Client: The target is RNA polymerase subunit sigma-24 from Spirochaetales: MFISSDGGFSQAEFRHLYETTFSLLYSVSYRIVGSEDAAEDICQEAFFKLYERQMRFPNEEEAKYWLIRVVKNASINYAKRKERERRAYQKAFRENSTPIPSGEGDYITKETREEIQQALNRLPENLRIVLYLKEYGDLNYKEIGRVLGISEGNVKVRVFRARERLIKELGLLSPEDGKIEEQKDMNEVSFTTKKDIDRATENGKDGEHVS

The starting nanobody, numbered sequentially, is: QVQLQESGGGLVMTGGSLRLSCAVSGRTDSLSSMAWFRQAPGKEREFVSGMNWFIGRTYSADSVKDRFTISRDKTKNTVYLQMNSLKPEDTAVYYCAARGLGRRFRSRGPEEYDYWGQGTQVTVSS

This is the structural model for those sequences.
Amino acid sequence: MFISSDGGFSQAEFRHLYETTFSLLYSVSYRIVGSEDAAEDICQEAFFKLYERQMRFPNEEEAKYWLIRVVKNASINYAKRKERERRAYQKAFRENSTPIPSGEGDYITKETREEIQQALNRLPENLRIVLYLKEYGDLNYKEIGRVLGISEGNVKVRVFRARERLIKELGLLSPEDGKIEEQKDMNEVSFTTKKDIDRATENGKDGEHVS
Amino acid sequence: QVQLQESGGGLVMTGGSLRLSCAVSGRTDSLSSMAWFRQAPGKEREFVSGMNWFIGRTYSADSVKDRFTISRDKTKNTVYLQMNSLKPEDTAVYYCAARGLGRRFRSRGPEEYDYWGQGTQVTVSS
Repeated sequence: MFISSDGGFSQAEFRHLYETTFSLLYSVSYRIVGSEDAAEDICQEAFFKLYERQMRFPNEEEAKYWLIRVVKNASINYAKRKERERRAYQKAFRENSTPIPSGEGDYITKETREEIQQALNRLPENLRIVLYLKEYGDLNYKEIGRVLGISEGNVKVRVFRARERLIKELGLLSPEDGKIEEQKDMNEVSFTTKKDIDRATENGKDGEHVS
Repeated sequence: QVQLQESGGGLVMTGGSLRLSCAVSGRTDSLSSMAWFRQAPGKEREFVSGMNWFIGRTYSADSVKDRFTISRDKTKNTVYLQMNSLKPEDTAVYYCAARGLGRRFRSRGPEEYDYWGQGTQVTVSS
């Protein structure tokens, strides 16, 4: 572990952390940046920084939270830079949008994943990021609070708003009706990199509809 | 601490197929990615196809994307390059390369890879 009495980072400890966290980091980064190459680069750079600096952590969980924070921030910075470049290009000539890469599955599964990703892209960034951490980062509310530097209560509100907004963007809930369609609730929503529908909707939370 | 040995090269006619193998031995648990490179006479070594060791994502140069496929047999610690619809311009020495953990990932250029095989010649004749 990174907190051994030896200080620095052993090769075995680094490999274990890499093997247990890389896919999670990649999934979160990919949702933010929309580029497989960029997501892989960002994740590798985060691990390189951790290894090169010989960082020390109280336990493996703290190393994981640090990696998630670094990857999230680098991914947001990358996305903002690409958006500025796109706007500059659009000012000069036609817009050349970067498509959000998604898995190429069967016809029904592919269309559903594309619809979910498009709906996610329409969410405000702060709501979208908390969903990415929840669904692709496999984090509970307390952990998301640690990563984002906000209270657990704030995380709960953001997750609720993000899910509610996602359902609306998918056409699963009429604004006038206010009801959640049982056949299409968030538990059945398929996310691009893996099935984590059960993490997209919190049962029993009637939280406020505050932004 | 990692050794790479390519095999499967040879002479093949235009339109033919070859499957290259890269046997990986030593500290294989210290690798983060694998790739194939090629070098034609008088040219620089160029990226062909690669894969992330842990998530299994593969990527290929545009010039070979529809024709070459990288794959892995975890039980044999072997990486393959299936080359189909070969053209004379594919003639080169093909190298297997590996990147260790903790390496800076700035590009897919040869300078980012820590371990190299000796190469295997592929010749595509008209």

Consultant: All structures and binding changes here are computed predictions, not measurements.

Client: What does I55T do in the binder's CDR2?

Consultant: It ranks lower. Ile55 rests against the target's Phe22 and Tyr26, whereas the threonine candidate has no reliable pose. A smaller, polar side chain probably suits those aromatic rings poorly.

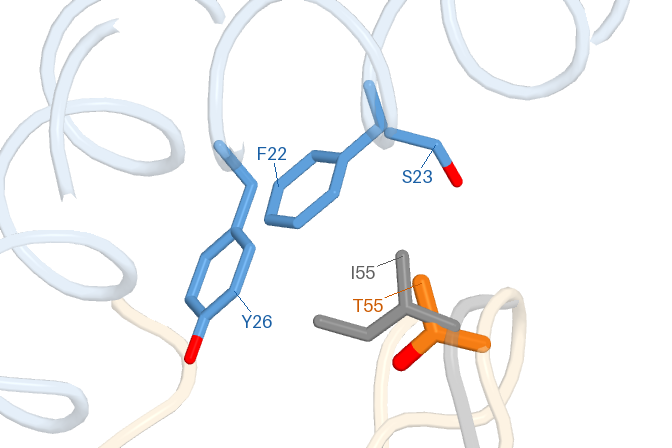
I55T overlaid on the parent's pose, with the old side chain gray, the new orange, and target Phe22, Ser23 and Tyr26 blue. Dashes in these pictures mark polar contacts in a single prediction; only those that persist from model to model count as bonds in the text.

Client: And I55V/F105S/R108F?

Consultant: The predicted effect is negative, and the pose is uncertain. Trimming Ile55 or losing Phe105's packing against target Glu40, Asp41 and Gln44 could matter, but the three replacements cannot be separated. The starting design remains the parent.

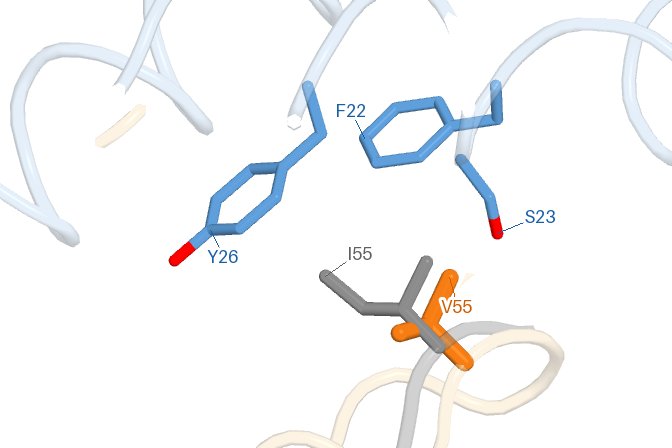
I55V overlaid on the parent's pose, beside target Phe22, Ser23 and Tyr26.

Client: What about G102M/R103K in CDR3?

Consultant: It outperforms the parent in silico and replaces it. Met102 packs against target Phe14 and Tyr51, which glycine only grazes, plausibly filling a hydrophobic patch. Lys103 makes no lasting contact. The pose shifts too, adding backbone hydrogen bonds from binder Asp29 and Leu31 to target Arg15.

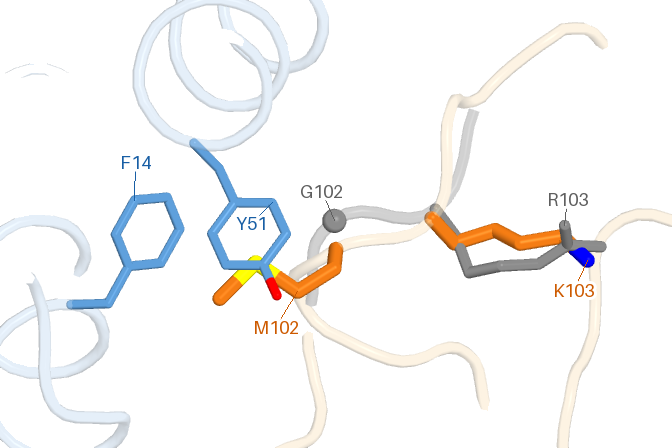
G102M/R103K near target Phe14 and Tyr51, with the old binder overlaid on the new pose.

Client: How does G56R/R57K/F105Y fare?

Consultant: It underperforms in silico. Arg57 forms salt bridges with target Glu36, Asp37 and Glu40; lysine keeps only those to Asp37 and Glu40. Tyr105 loses packing against target Asp41, and Arg56 finds no steady partner. Either loss might contribute.

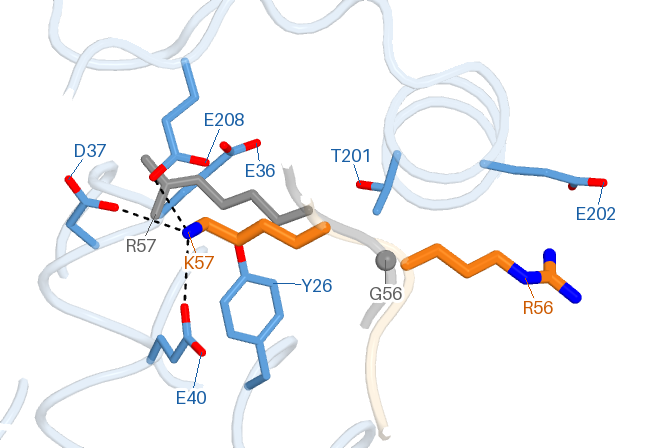
G56R/R57K with target Tyr26, Glu36, Asp37 and Glu40.

Client: And R57L alone?

Consultant: It ranks far lower, with no dependable pose. Leucine cannot form arginine's salt bridges, which suggests the target's acidic cluster needs a positive partner.

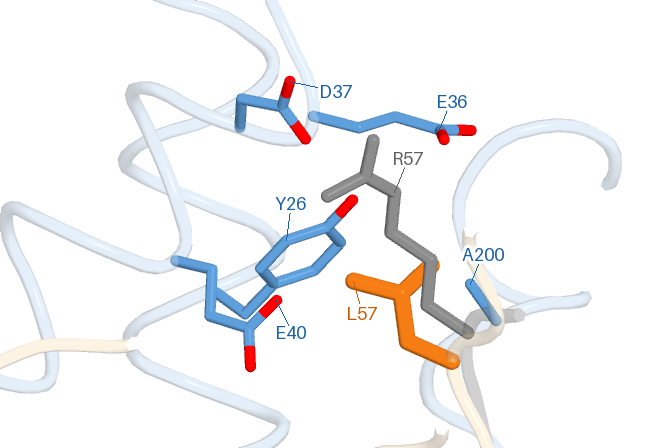
R57L with target Tyr26, Glu36, Asp37 and Glu40.

Client: What happens with I55N/R108K?

Consultant: It is predicted to impair binding severely, and its placement is unclear. Asparagine brings a polar amide to the position facing target Phe22 and Tyr26, while lysine may not reproduce Arg108's salt bridge to target Asp37.

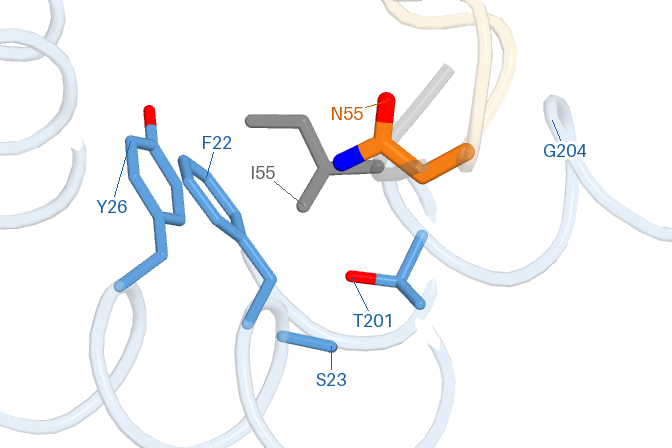
I55N overlaid on the parent's pose, beside target Phe22, Ser23 and Tyr26.

Client: How about N52S/M102V?

Consultant: This pair is expected to hurt, and no trustworthy pose emerges. In the parent, Asn52 in CDR2 hydrogen-bonds to target Glu40, and Met102 reaches target Phe14 and Tyr51. Both replacements may be too short.

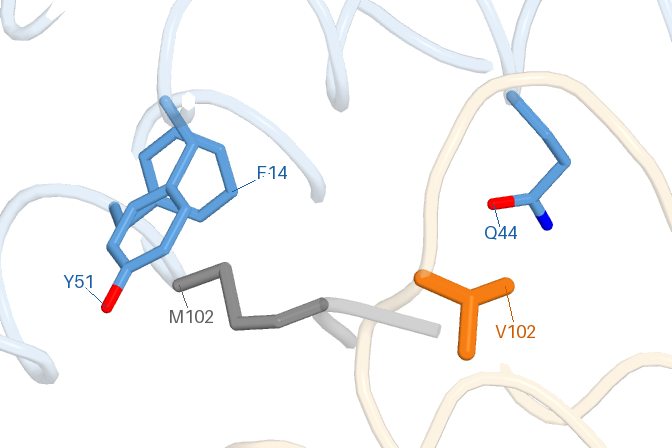
M102V overlaid on the parent's pose, beside target Phe14, Gln44 and Tyr51.

Client: And R27S/S30G/N52L?

Consultant: The predicted effect is strongly negative, leaving the pose unresolved. Leucine's side chain cannot hydrogen-bond to target Glu40, and CDR1 gives up Arg27, which bonds to target Gln11. Glycine might also loosen that loop.

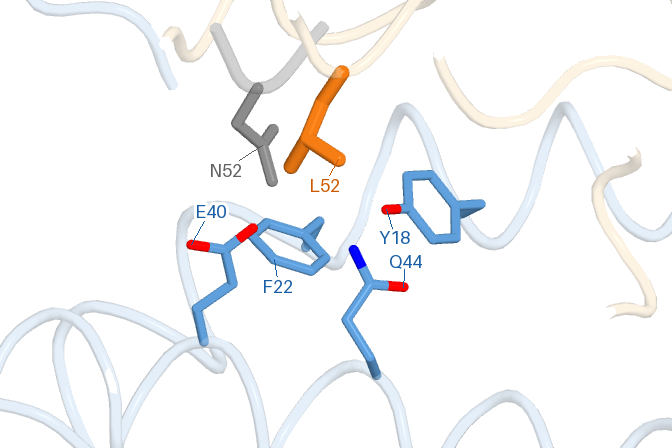
N52L with target Tyr18, Phe22, Glu40 and Gln44.

Client: What does M102N do?

Consultant: It ranks lower. Packing against target Phe14 and Tyr51 gives way to a glancing contact with Phe48. The binder shifts, trading its backbone bonds to target Arg15 for a salt bridge. Methionine's long, nonpolar side chain apparently suits this patch better.

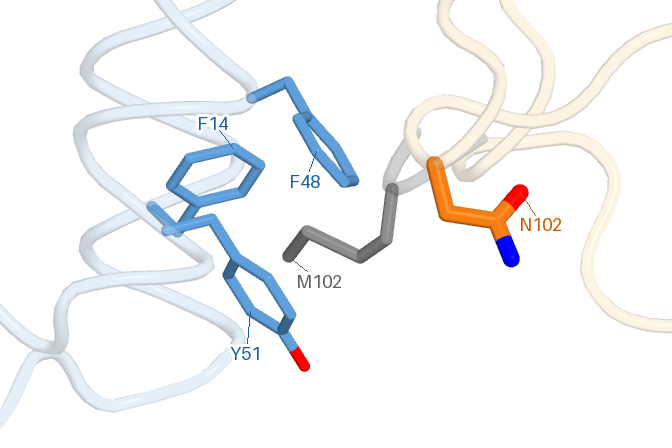
M102N with target Phe14, Phe48 and Tyr51.

Client: And Y59E/R104Y/R108Q?

Consultant: It underperforms badly in silico and cannot be placed with confidence. It removes Arg104, which pairs with target Glu45 and Glu52, and Arg108, which pairs with target Asp37. It also adds an acid near target Glu40, so poor charge matching is a likely explanation.

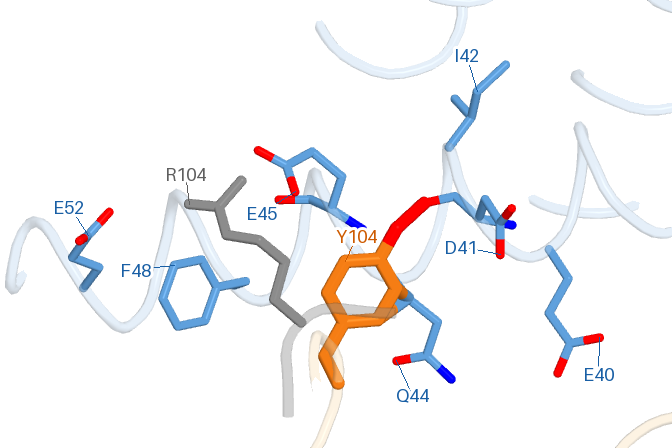
R104Y with target Gln44, Glu45, Phe48 and Glu52.

Client: What about T28V/K103G?

Consultant: It is predicted to improve binding and becomes the parent. Unlike lysine, Gly103 makes a backbone hydrogen bond to target Gln44, while Val28, like threonine, only brushes target Arg15. In the shifted pose, Met102 gains target Phe48 and Phe105 gains target Phe22 and Glu40, though Arg104 loses target Glu52. Glycine may let CDR3 settle differently, but neither replacement is isolated.

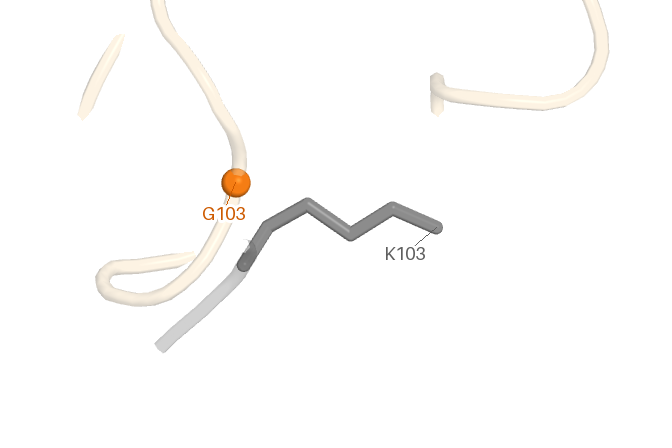
K103G, with no target residue near enough to draw.

Client: How does F105I compare?

Consultant: It ranks below the parent. Isoleucine keeps the contacts with target Phe22 and Gln44 but not Glu40, which binder Arg106 picks up. As the pose shifts, binder Leu31 and Phe54 lose their hold on target Arg15, perhaps outweighing that gain.

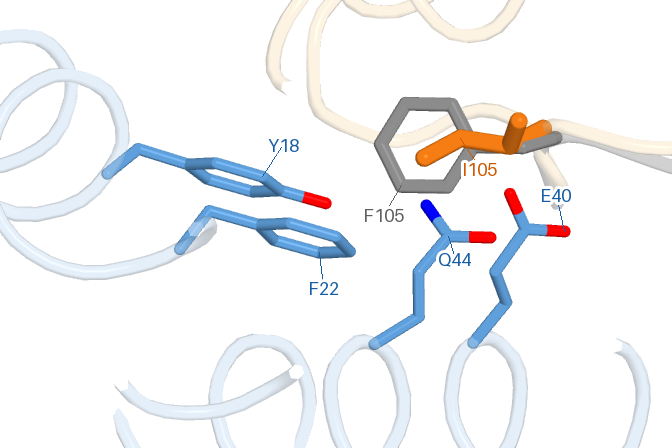
F105I with target Tyr18, Phe22, Glu40 and Gln44.

Client: And M102Y/G103R?

Consultant: The predicted effect is negative. Tyr102 retains target Phe14 and Tyr51 but loses Phe48, while Arg103 keeps the backbone bond to target Gln44. Binder Phe54 and Phe105 both leave target Phe22, so the added bulk may displace the binder.

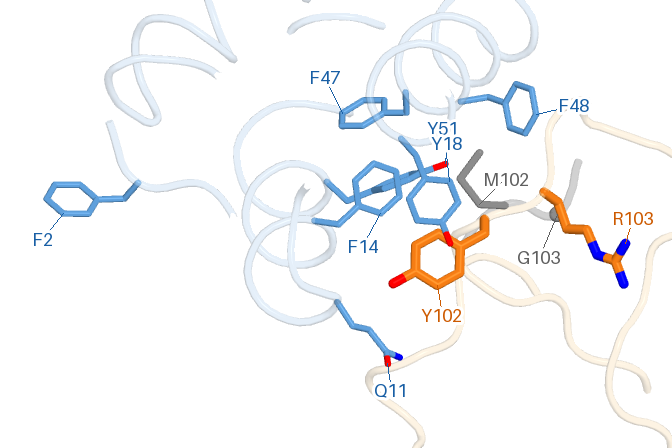
M102Y/G103R with target Phe14, Tyr18, Phe48 and Tyr51.

Client: What of I55F/G56Y/F105I?

Consultant: It is expected to hurt greatly. Two new rings may crowd CDR2 where Ile55 meets target Phe22, Ser23 and Tyr26, but with a third replacement and no credible pose, that is conjecture.

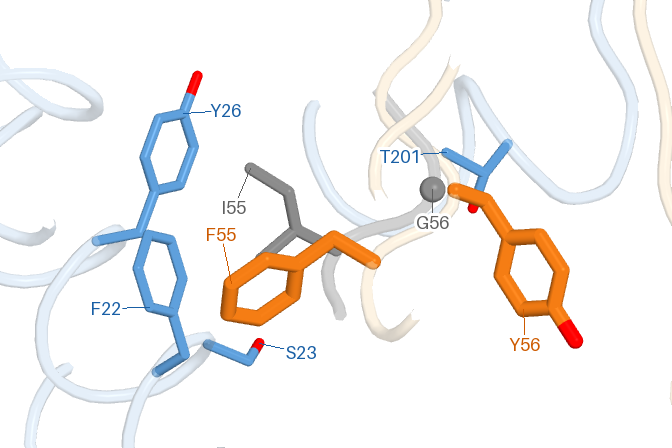
I55F/G56Y overlaid on the parent's pose, beside target Phe22, Ser23 and Tyr26.

Client: And D29Y/M102W/G103N?

Consultant: This candidate ranks far lower, without a settled pose. Tryptophan may overfill Met102's aromatic site, asparagine may restrict the backbone that bonds to target Gln44, and Tyr29 removes a negative charge beside target Arg15.

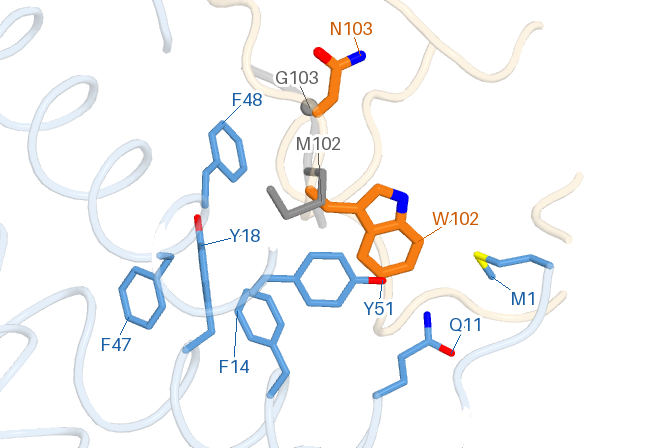
M102W/G103N with target Phe14, Tyr18, Phe48 and Tyr51.

Client: How does L31I/R99A/F105I do?

Consultant: It ranks higher and is carried forward. Ile105 again holds target Phe22 and Gln44. Ile31 loses the backbone bond to target Arg15, and position 99 has no steady contact before or after. The pose shifts, with binder Asp29 forming a salt bridge to target Arg15 and binder Arg106 bonding to target Asp37's backbone. Since F105I alone ranks lower, one or both companion replacements appear to help indirectly.

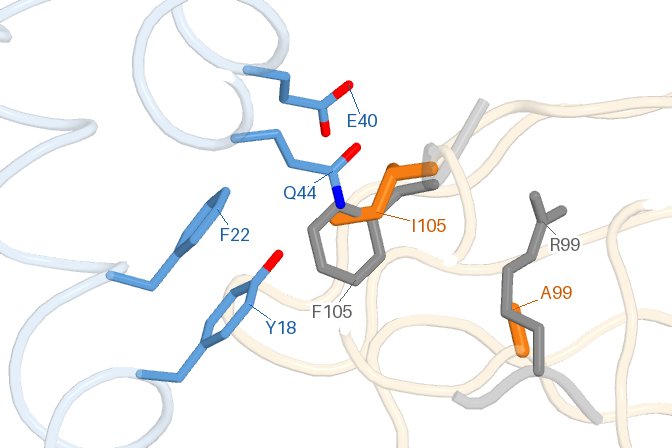
R99A/F105I with target Tyr18, Phe22, Glu40 and Gln44.

Client: What about R104V?

Consultant: It is predicted to impair binding sharply. Arg104's salt bridge to target Glu45 disappears, and valine merely skims target Gln44. That charge pair looks like an anchor for CDR3.

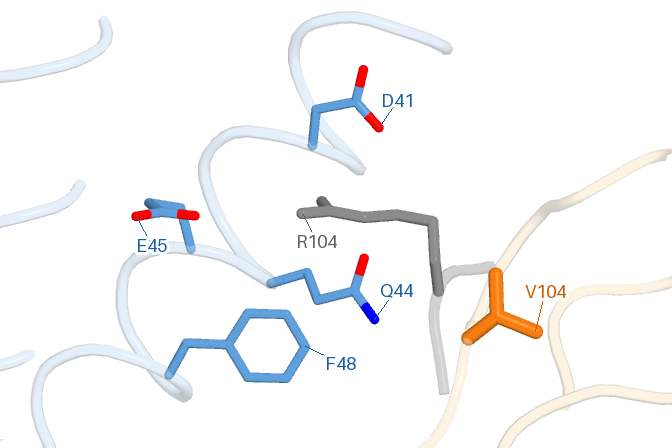
R104V with target Asp41, Gln44, Glu45 and Phe48.

Client: And F54A in CDR2?

Consultant: The predicted effect is positive, so it is kept. Phe54 lies against target Tyr18, Glu19 and Phe22; alanine retains only Phe22. Binder Arg27 gains packing against target Arg15, while binder Leu101 loses a backbone bond to target Tyr18. These contacts do not readily explain the gain.

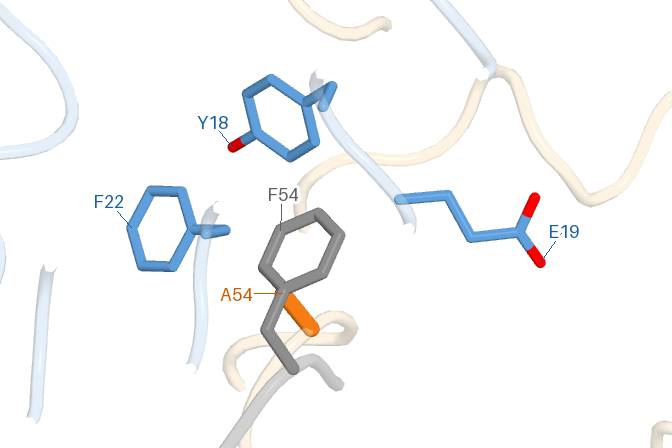
F54A with target Tyr18, Glu19 and Phe22.

Client: Which design is best overall?

Consultant: That candidate, which ranks far above the start and carries T28V/L31I/F54A/R99A/G102M/R103G/F105I: QVQLQESGGGLVMTGGSLRLSCAVSGRVDSISSMAWFRQAPGKEREFVSGMNWAIGRTYSADSVKDRFTISRDKTKNTVYLQMNSLKPEDTAVYYCAAAGLMGRIRSRGPEEYDYWGQGTQVTVSS

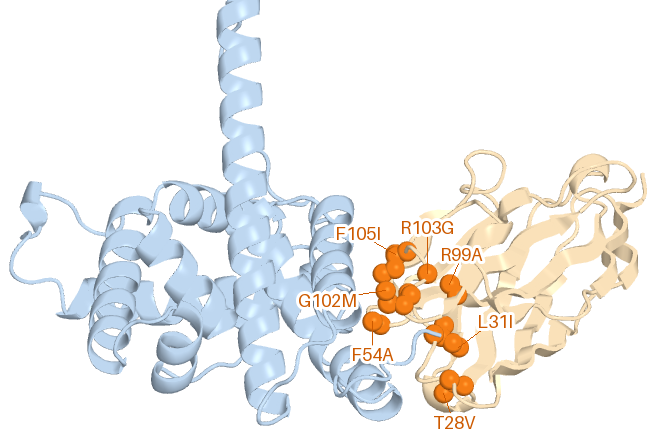
The final complex, with the target pale blue, the binder pale orange and side chains that differ from the start as orange spheres.

Client: What does this target want from a binder?

Consultant: The predictions favor arginines facing its acids: Arg57 against target Glu36, Asp37 and Glu40, Arg104 against target Glu45, and Arg106, never varied, against target Asp37, Glu40 and Asp41. Binder Asn52 adds a hydrogen bond to target Glu40, and binder Asp29 pairs with target Arg15.

On the aromatic surfaces, they favor medium-sized nonpolar side chains: Ile55 on target Phe22 and Tyr26, Met102 on target Phe48 and Tyr51, and the unvaried Leu101 on target Phe14 and Tyr18. Alanine suffices at binder position 54. The backbones of Gly103 and Ile105 bond to target Gln44, though both replacements are favored only in combinations.

They argue against removing the charge at binder positions 57 or 104, or putting small polar residues at 55 or 102. Large rings at 55 or 102 also look risky, though that evidence comes only from combined replacements.